The target is an ATPase from Rhizobium, possibly a single domain of it: MSKTDLEVSLPSDREISMARSFDAPREMIFKAYTTPELLKRWLVPFDSELGVCEIDLRVDGKLRLVWRMEGQPDLGLTSIFKEIVPPERLVATEIFDGGAESLSTLTFEERGGRTVMTNTIFYDSRETRDFVLKTGMSAGVSDAYDKLETLLATMPAA

The starting binder is a nanobody: EVQLVESGGGLVQAGGSLRLSCAASGRTIDDYPVGWFRQAPGKERTFVARIFALDDSTYYADSVKGRFTISRDNAKNTVYLQMNSLKPEDTAIYYCAASDGFGGKLFYGYWGQGTQVTVSS

Predicted starting complex, target first:
């Protein structure tokens, strides 16, 4: 089975864009992102688990995630949806607890029976964007997307 | 997946030195921030030192500044902790961990099994 690598690009000095191709229709991937029971199975880097996974999928609705991992403090994220266009687009703010706000634009584009999922994140400053790069975010996103690929392979075709 | 194995612990007299190693396999460690943590008997795990990805900038807990040095050798896929001027209060199990910056926050998801350091007075 061939693997598709995560493509990372810097469209501006305040952005990081991450793209990956998946062997699934975009409706299936959109469902995996927006259904708490599915999100818990793939958006869990390493040996973490989501102890809180709440999604109010509407404009101005709140997404609240809390990751737990034994031996360290919980990591929390709060997002507010700004735009929801199923099955092609989600725009939301993202605030990790104690951190600055960023804006995530997530798109799903079908190409030749596969879907390219692109997440472009806009940061409050170049300094924040550069710091995120050195935290190894792209490696963590790649790990999560490997789990998403495995999950998608187990789901019935939509 | 990254697997981490610590080595280099042991028994040492106060004032002595040890060098801990954190060897990585499965992936190249230079894409990850790597931290050292320690857990003394009956205490919670605490931060010791970190080296960031890309620029190899470092950060130390106040209790070890000037005595401990973290470094990375990418050719050997290994991170080191040089511990000098050891004190009995440095006695602990030392763990290395790799963070990915999921969401741009440090979140240590790959952990070694730990290596014991015992400093006798």
């Amino acid at each position: 089975m061939s693997k598709t690598d995560l493509e990372v690009s810097l469209p501006s000095d305040r952005e990081i864009s991450m793209a990956r191709s998946f062997d699934a229709p975009r409706e299936m991937i959109f469902k995996a992102y927006t259904t708490p029971e599915l999100l818990k199975r793939w958006l869990v880097p390493f040996d973490s688990e989501l102890g809180v996974c709440e999604i109010d999928l509407r404009v101005d609705g709140k997404l609240r995630l809390v990751w737990r991992m034994e031996g360290q403090p919980d990591l929390g994220l709060t997002s507010i949806f700004k735009e929801i266009v199923p099955p092609e687009r989600l725009v939301a703010t993202e605030i990790f607890d104690g951190g600055a706000e960023s804006l995530s634009t997530l798109t799903f584009e079908e190409r030749g029976g596969r879907t390219v999922m692109t997440n472009t994140i806009f940061y409050d400053s170049r300094e924040t964007r550069d710091f995120v790069l050195k935290t190894g975010m792209s490696a963590g996103v790649s790990d999560a997307y490997d789990k998403l690929e495995t999950l998608l392979a187990t789901m019935p075709a939509a | 997946e990254v697997q981490l194995v610590e080595s280099g612990g042991g028994l040492v007299q106060a004032g002595g030195s040890l060098r801990l190693s954190c060897a990585a396999s499965g992936r190249t460690i230079d894409d990850y921030p790597v931290g050292w943590f320690r857990q003394a008997p009956g205490k919670e795990r605490t931060f010791v030192a970190r080296i960031f990805a890309l620029d190899d900038s470092t950060y130390y807990a106040d209790s070890v500044k000037g005595r401990f040095t973290i470094s990375r050798d990418n050719a050997k896929n290994t991170v080191y902790l040089q511990m000098n001027s050891l004190k009995p209060e440095d006695t602990a199990i030392y763990y290395c961990a790799a963070s990915d910056g999921f969401g741009g926050k440090l979140f240590y998801g790959y952990w070694g099994q730990g290596t014991q350091v015992t400093v006798s007075s």

Residues are numbered sequentially along each chain, without an antibody numbering scheme. Every structure here, and every gain, loss or tie in affinity, is computed rather than measured.

The site combines a helical stretch of the target, from F131 to A144, with neighbouring strands and loops. The binder's CDR1 lies against target T135, A139 and D143, and its CDR2 gathers around target K134. CDR3 covers a largely nonpolar surface that includes target P45, F46, W67, M69 and L75. All mutations are in the binder.

## Variant 1: D55E+S57L

Should the binder carry D55E+S57L, its predicted affinity falls sharply. In CDR2, D55 forms a salt bridge with target K134, and S57 hydrogen-bonds to the same lysine. Glutamate lengthens the acid and leucine removes the hydroxyl, which may disrupt this arrangement, but the variant yields no reliable pose to inspect.

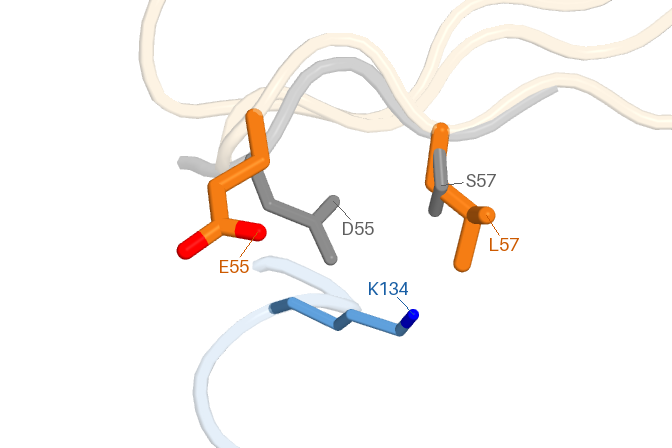
D55E+S57L laid onto the earlier pose beside target K134, with old side chains gray, new ones orange and target residues blue. Throughout, dashed lines are the polar contacts of just the one model drawn; a bond that most other predictions lack is treated as absent in the text.

## Variant 2: D100I+Y110W

Within CDR3, D100I+Y110W increases predicted affinity. D100 rests against target F46 and G140, whereas isoleucine meets P45 and F46. Tryptophan keeps the tyrosine's contact with target F46. Replacing a charge with hydrocarbon plausibly suits this nonpolar patch, although either mutation could contribute. Both are carried forward.

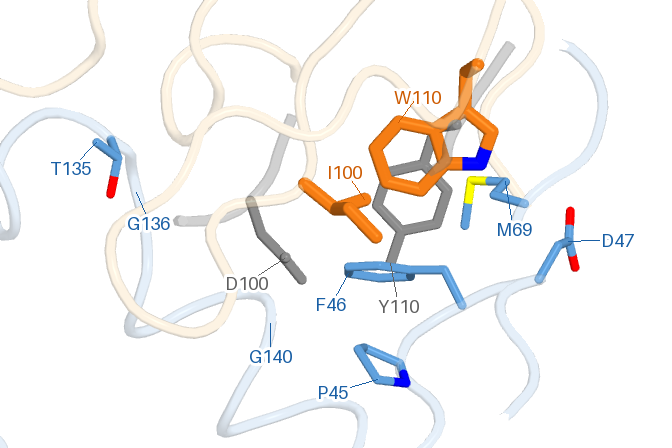
D100I+Y110W near target P45, F46 and G140.

## Variant 3: L106R+G109Y

Modelled binding under L106R+G109Y is severely impaired. In CDR3, L106 lies against target T135, but arginine lies against L75 instead, and binder F107 loses target W67. Tyrosine, like the glycine it replaces, only grazes target Q72. The loop seems to give up useful packing for little return.

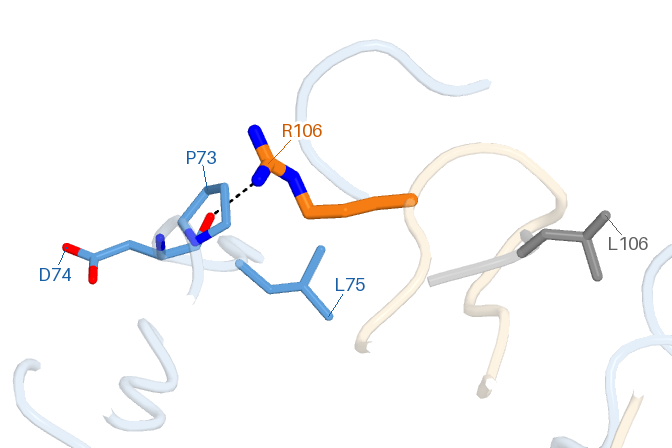
L106R near target P73, D74 and L75, with the old binder laid onto the new pose.

## Variant 4: G103I+Y108Q

G103I+Y108Q probably makes a much weaker binder, by prediction. G103 sits in CDR3 just within reach of target F96 and M137, and Y108 hydrogen-bonds through its backbone to target Q72. A branched side chain could strain the loop at the glycine, but the pose is too uncertain to tell.

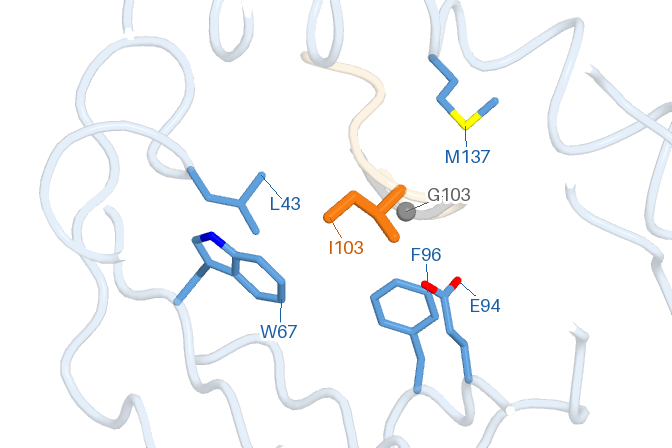
G103I near target W67, F96 and M137.

## Variant 5: D55N+G101K

With D55N+G101K, expected affinity drops steeply. CDR2's D55, now only marginally touching target K134, loses its charge. CDR3's G101 lies close along target T135, G136 and M137, where lysine may not fit. No dependable pose emerges, so crowding remains a conjecture.

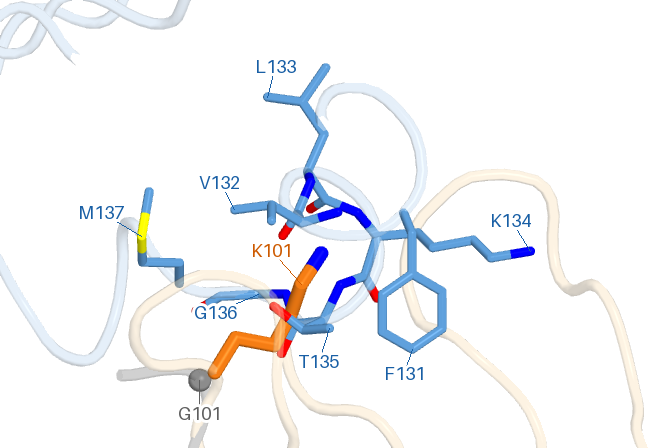
G101K laid onto the earlier pose, beside target T135, G136 and M137.

## Variant 6: F102W+W110Y

The F102W+W110Y change leaves predicted affinity about the same. In CDR3, F102 contacts target P45 and W67, and the larger tryptophan adds L43, L75, G140 and V141. Y110 retains target F46 and hydrogen-bonds to D143. However, binder F52 loses target F131, binder K105 loses its bond to the target's D97 backbone, and binder F107 trades target W67 for F46. Gains and losses may cancel, and neither mutation is kept.

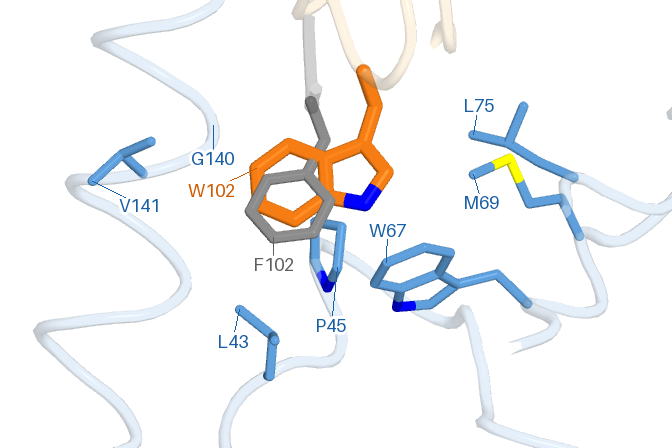
F102W among target L43, P45, W67, L75 and V141.

## Variant 7: D31Q+F102W

Modelled binding under D31Q+F102W is improved. W102 again extends beyond target P45 and W67, reaching L43, M69, L75, G140 and V141, though some contacts elsewhere lapse. In CDR1, glutamine only brushes target G136 and A139, as aspartate does. Fuller packing is a likely contributor, but the contrast with variant 6 suggests that removing D31 or retaining W110 also matters. This becomes the best design so far.

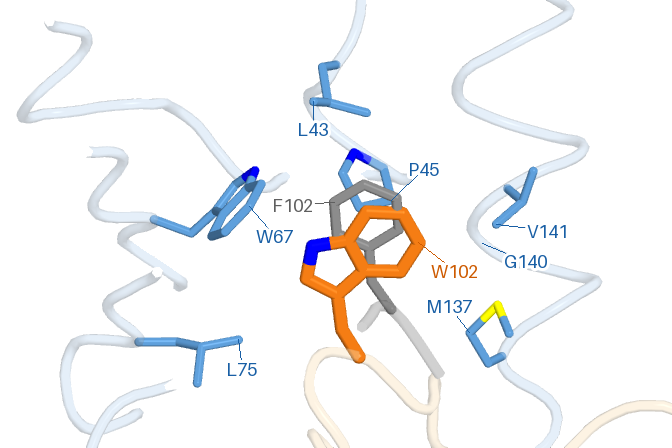
F102W near target L43, W67, G140 and V141.

## Variant 8: R27V+Q31N

R27V+Q31N is predicted to make a weaker binder. In CDR1, R27 leans on target F46 and forms a salt bridge with D143, while the short, uncharged valine makes no lasting contact. N31 skims only target G136. Added CDR2 contacts with target K134 apparently fail to compensate.

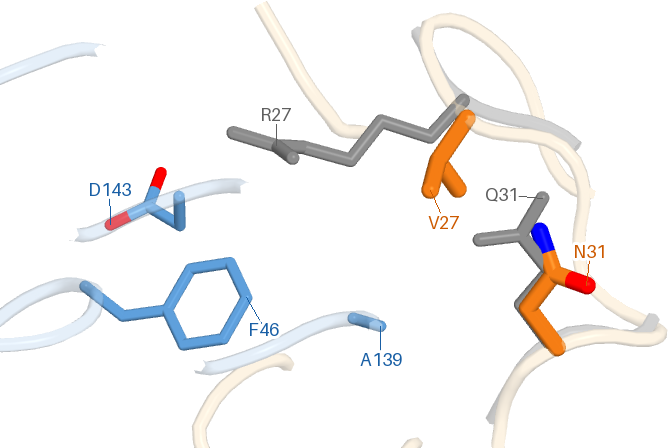
R27V+Q31N near target F46, A139 and D143.

## Variant 9: Q31M+G103Q

Should the binder carry Q31M+G103Q, its computed affinity falls. Methionine remains as peripheral as Q31. Q103 packs against target F96, which glycine hardly reaches, but binder G101 loses its backbone hydrogen bond with target T135. A side chain at 103 may gain contact at the expense of loop geometry.

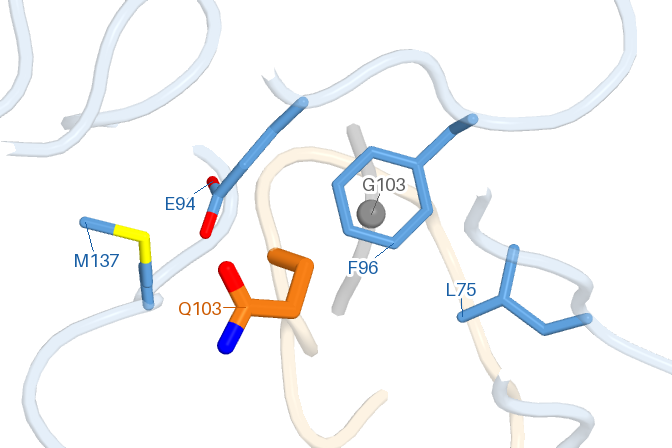
G103Q near target L75, F96 and M137.

## Variant 10: Q31D+P33N

Within CDR1, Q31D+P33N greatly decreases predicted affinity. D31 drifts out of contact, and N33 exchanges proline's packing on target T135 for a hydrogen bond to its backbone. Binder Y32 loses target A139, and binder A53 loses its backbone bond with target K134. Proline's rigidity may help position both loops.

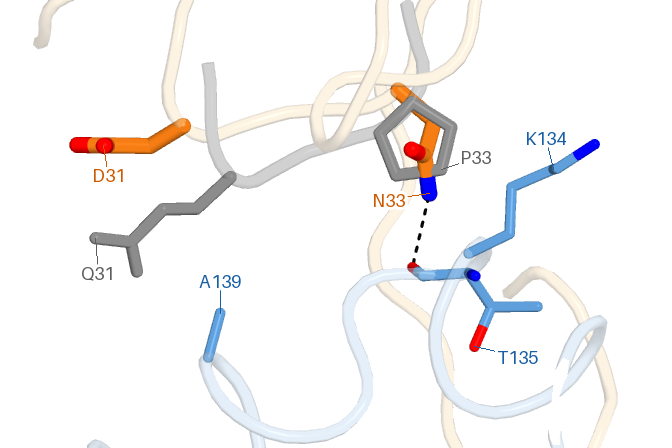
Q31D+P33N near target K134, T135 and A139.

## Variant 11: A53V+F107L

Expected binding under A53V+F107L is improved. In CDR2, valine preserves the backbone bond with target K134 and adds packing against it. In CDR3, F107 contacts target M69, Q72 and L75, whereas leucine settles against P45, F46 and M69. Binder D55 regains its salt bridge to target K134, and binder F52 reaches target T135. Both loops appear to fit more closely, and both mutations are carried forward.

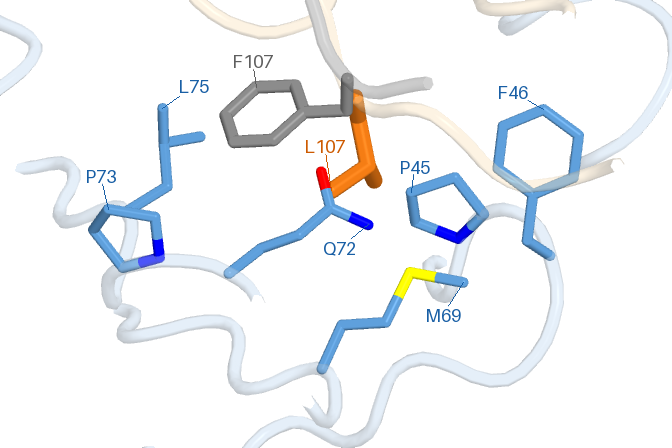
F107L near target P45, F46, M69 and L75.

## Variant 12: P33I+G104S

By prediction, P33I+G104S probably binds far more weakly. I33 still contacts target T135, although binder F52 no longer does. In CDR3, G104 grazes target F131, and serine adds only faint contact with target F96 and G99. These small differences do not explain the loss, which may reflect the backbone preferences of proline and glycine.

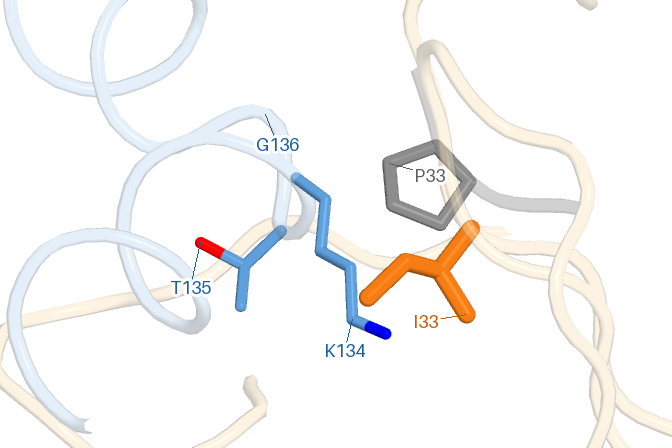
P33I beside target K134, T135 and G136.

## Variant 13: S57T+I100S

With S57T+I100S, modelled affinity falls. Threonine keeps serine's hydrogen bond to target K134. I100 covers target P45, F46, A139 and G140, while serine packs only against F46 and hydrogen-bonds to the backbone of G136 and G140. Binder R27 also loses its salt bridge to target D143. The new polar bonds seem a poor substitute for nonpolar bulk.

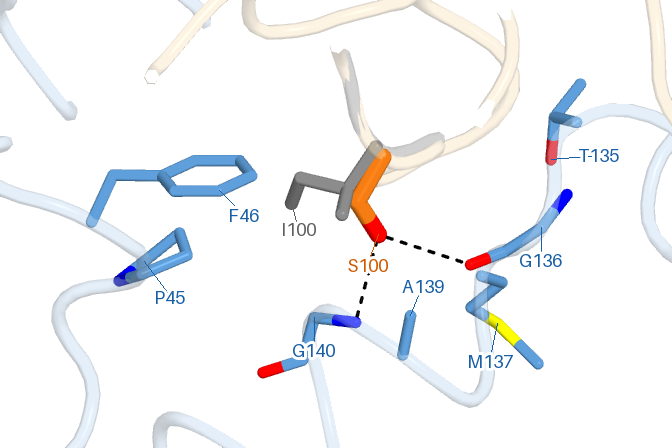
I100S near target P45, F46, G136 and G140.

## Variant 14: P33I+F52N

The P33I+F52N change sharply decreases predicted affinity. Isoleucine again retains target T135. CDR2's F52 spans target F131, K134 and T135, but the small, polar asparagine scarcely reaches K134. Binder S57, L106 and L107 also lose contacts. The aromatic ring may support this region, although P33I appears in another large loss and could itself be responsible.

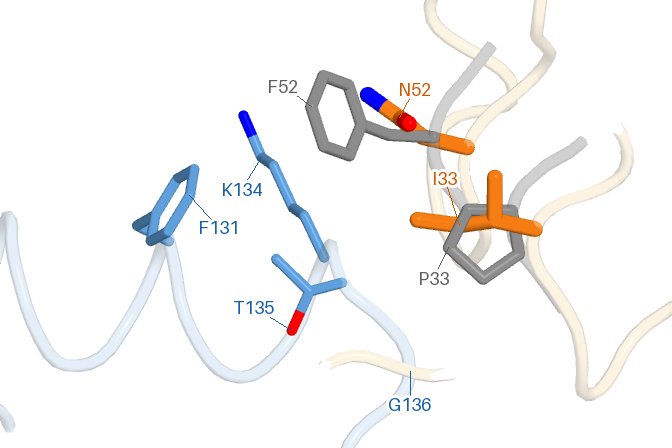
P33I+F52N near target F131, K134 and T135.

## Variant 15: L106F+L107M

Computed binding under L106F+L107M is roughly preserved. F106 rests on target T135 as leucine does. M107 keeps target P45, F46 and M69 and adds S48 and W67, while binder K105 loses target L75. These CDR3 positions seem to tolerate other hydrophobic shapes. The best design so far keeps its leucines.

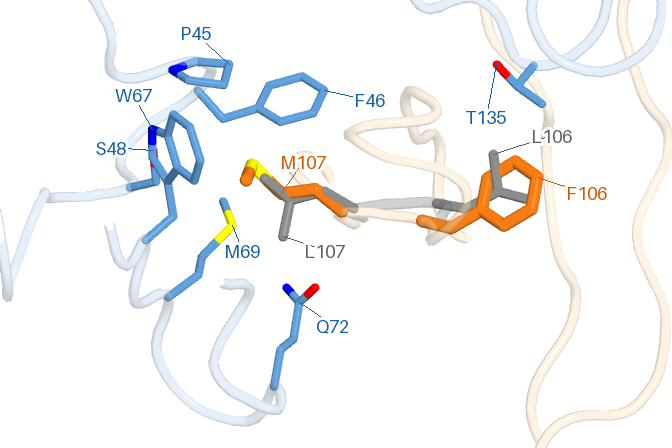
L106F+L107M near target P45, F46, W67, M69 and T135.

## Variant 16: S57G+G103E

S57G+G103E is expected to make a much poorer binder. Glycine at 57 cannot supply the side-chain hydrogen bond to target K134. E103 presses on target F96, which G103 only skims, but brings its negative charge near target E94. The missing bond and the repulsion could both contribute.

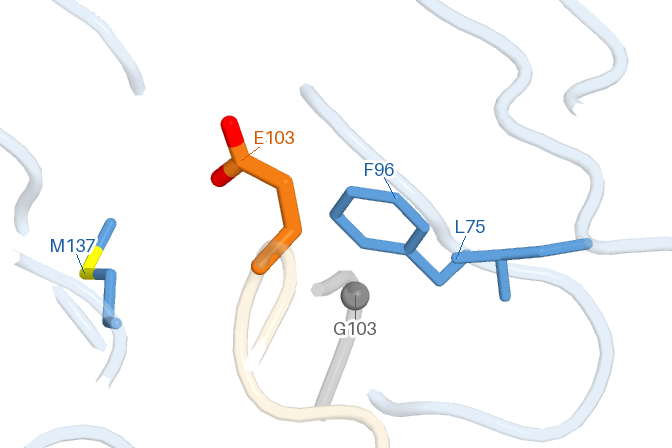
G103E near target L75, F96 and M137.

## Variant 17: G104L+L106N

Should CDR3 carry G104L+L106N, predicted affinity falls steeply. L104 contacts target G98 and G99, in place of glycine's light touch on F131. N106 abandons the leucine's packing on target T135 and hardly meets Q72. As in variant 3, a polar residue at 106 appears ill suited to this position, and replacing G104 may also distort the loop.

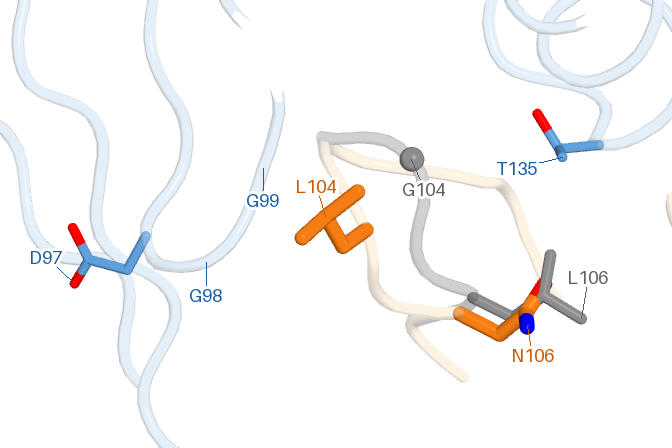
G104L+L106N near target G98, G99 and T135.

## What the target favors

The best design overall is variant 11, which carries D31Q+A53V+D100I+F102W+F107L+Y110W. It has a confidently modelled interface and is predicted to bind far better than the starting nanobody.

Its sequence is: EVQLVESGGGLVQAGGSLRLSCAASGRTIDQYPVGWFRQAPGKERTFVARIFVLDDSTYYADSVKGRFTISRDNAKNTVYLQMNSLKPEDTAIYYCAASIGWGGKLLYGWWGQGTQVTVSS

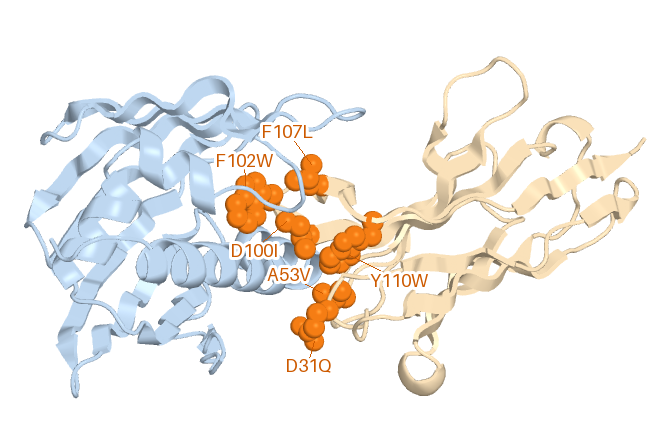
The final complex, with the target pale blue, the binder pale orange and side chains that differ from the start as orange spheres.

The predictions favor hydrophobic CDR3 side chains around target P45, F46 and W67: isoleucine at binder position 100, tryptophan at 102 and 110, and leucine or methionine at 107. Binder position 106 suits leucine or phenylalanine against target T135. Along the target's helical stretch, they favor binder P33 and an aromatic F52, with V53, an acidic D55 and a hydroxyl at 57 surrounding target K134. Binder R27 supplies the positive partner for target D143.

Because mutations come in pairs, these individual preferences remain inferences. The predictions argue against polar replacements at binder positions 52, 100 and 106, against an acid near target E94, and against replacing binder P33, G101, G103 or G104. Extra contacts appear to help only when the loops keep their shape and their backbone hydrogen bonds to target K134 and T135.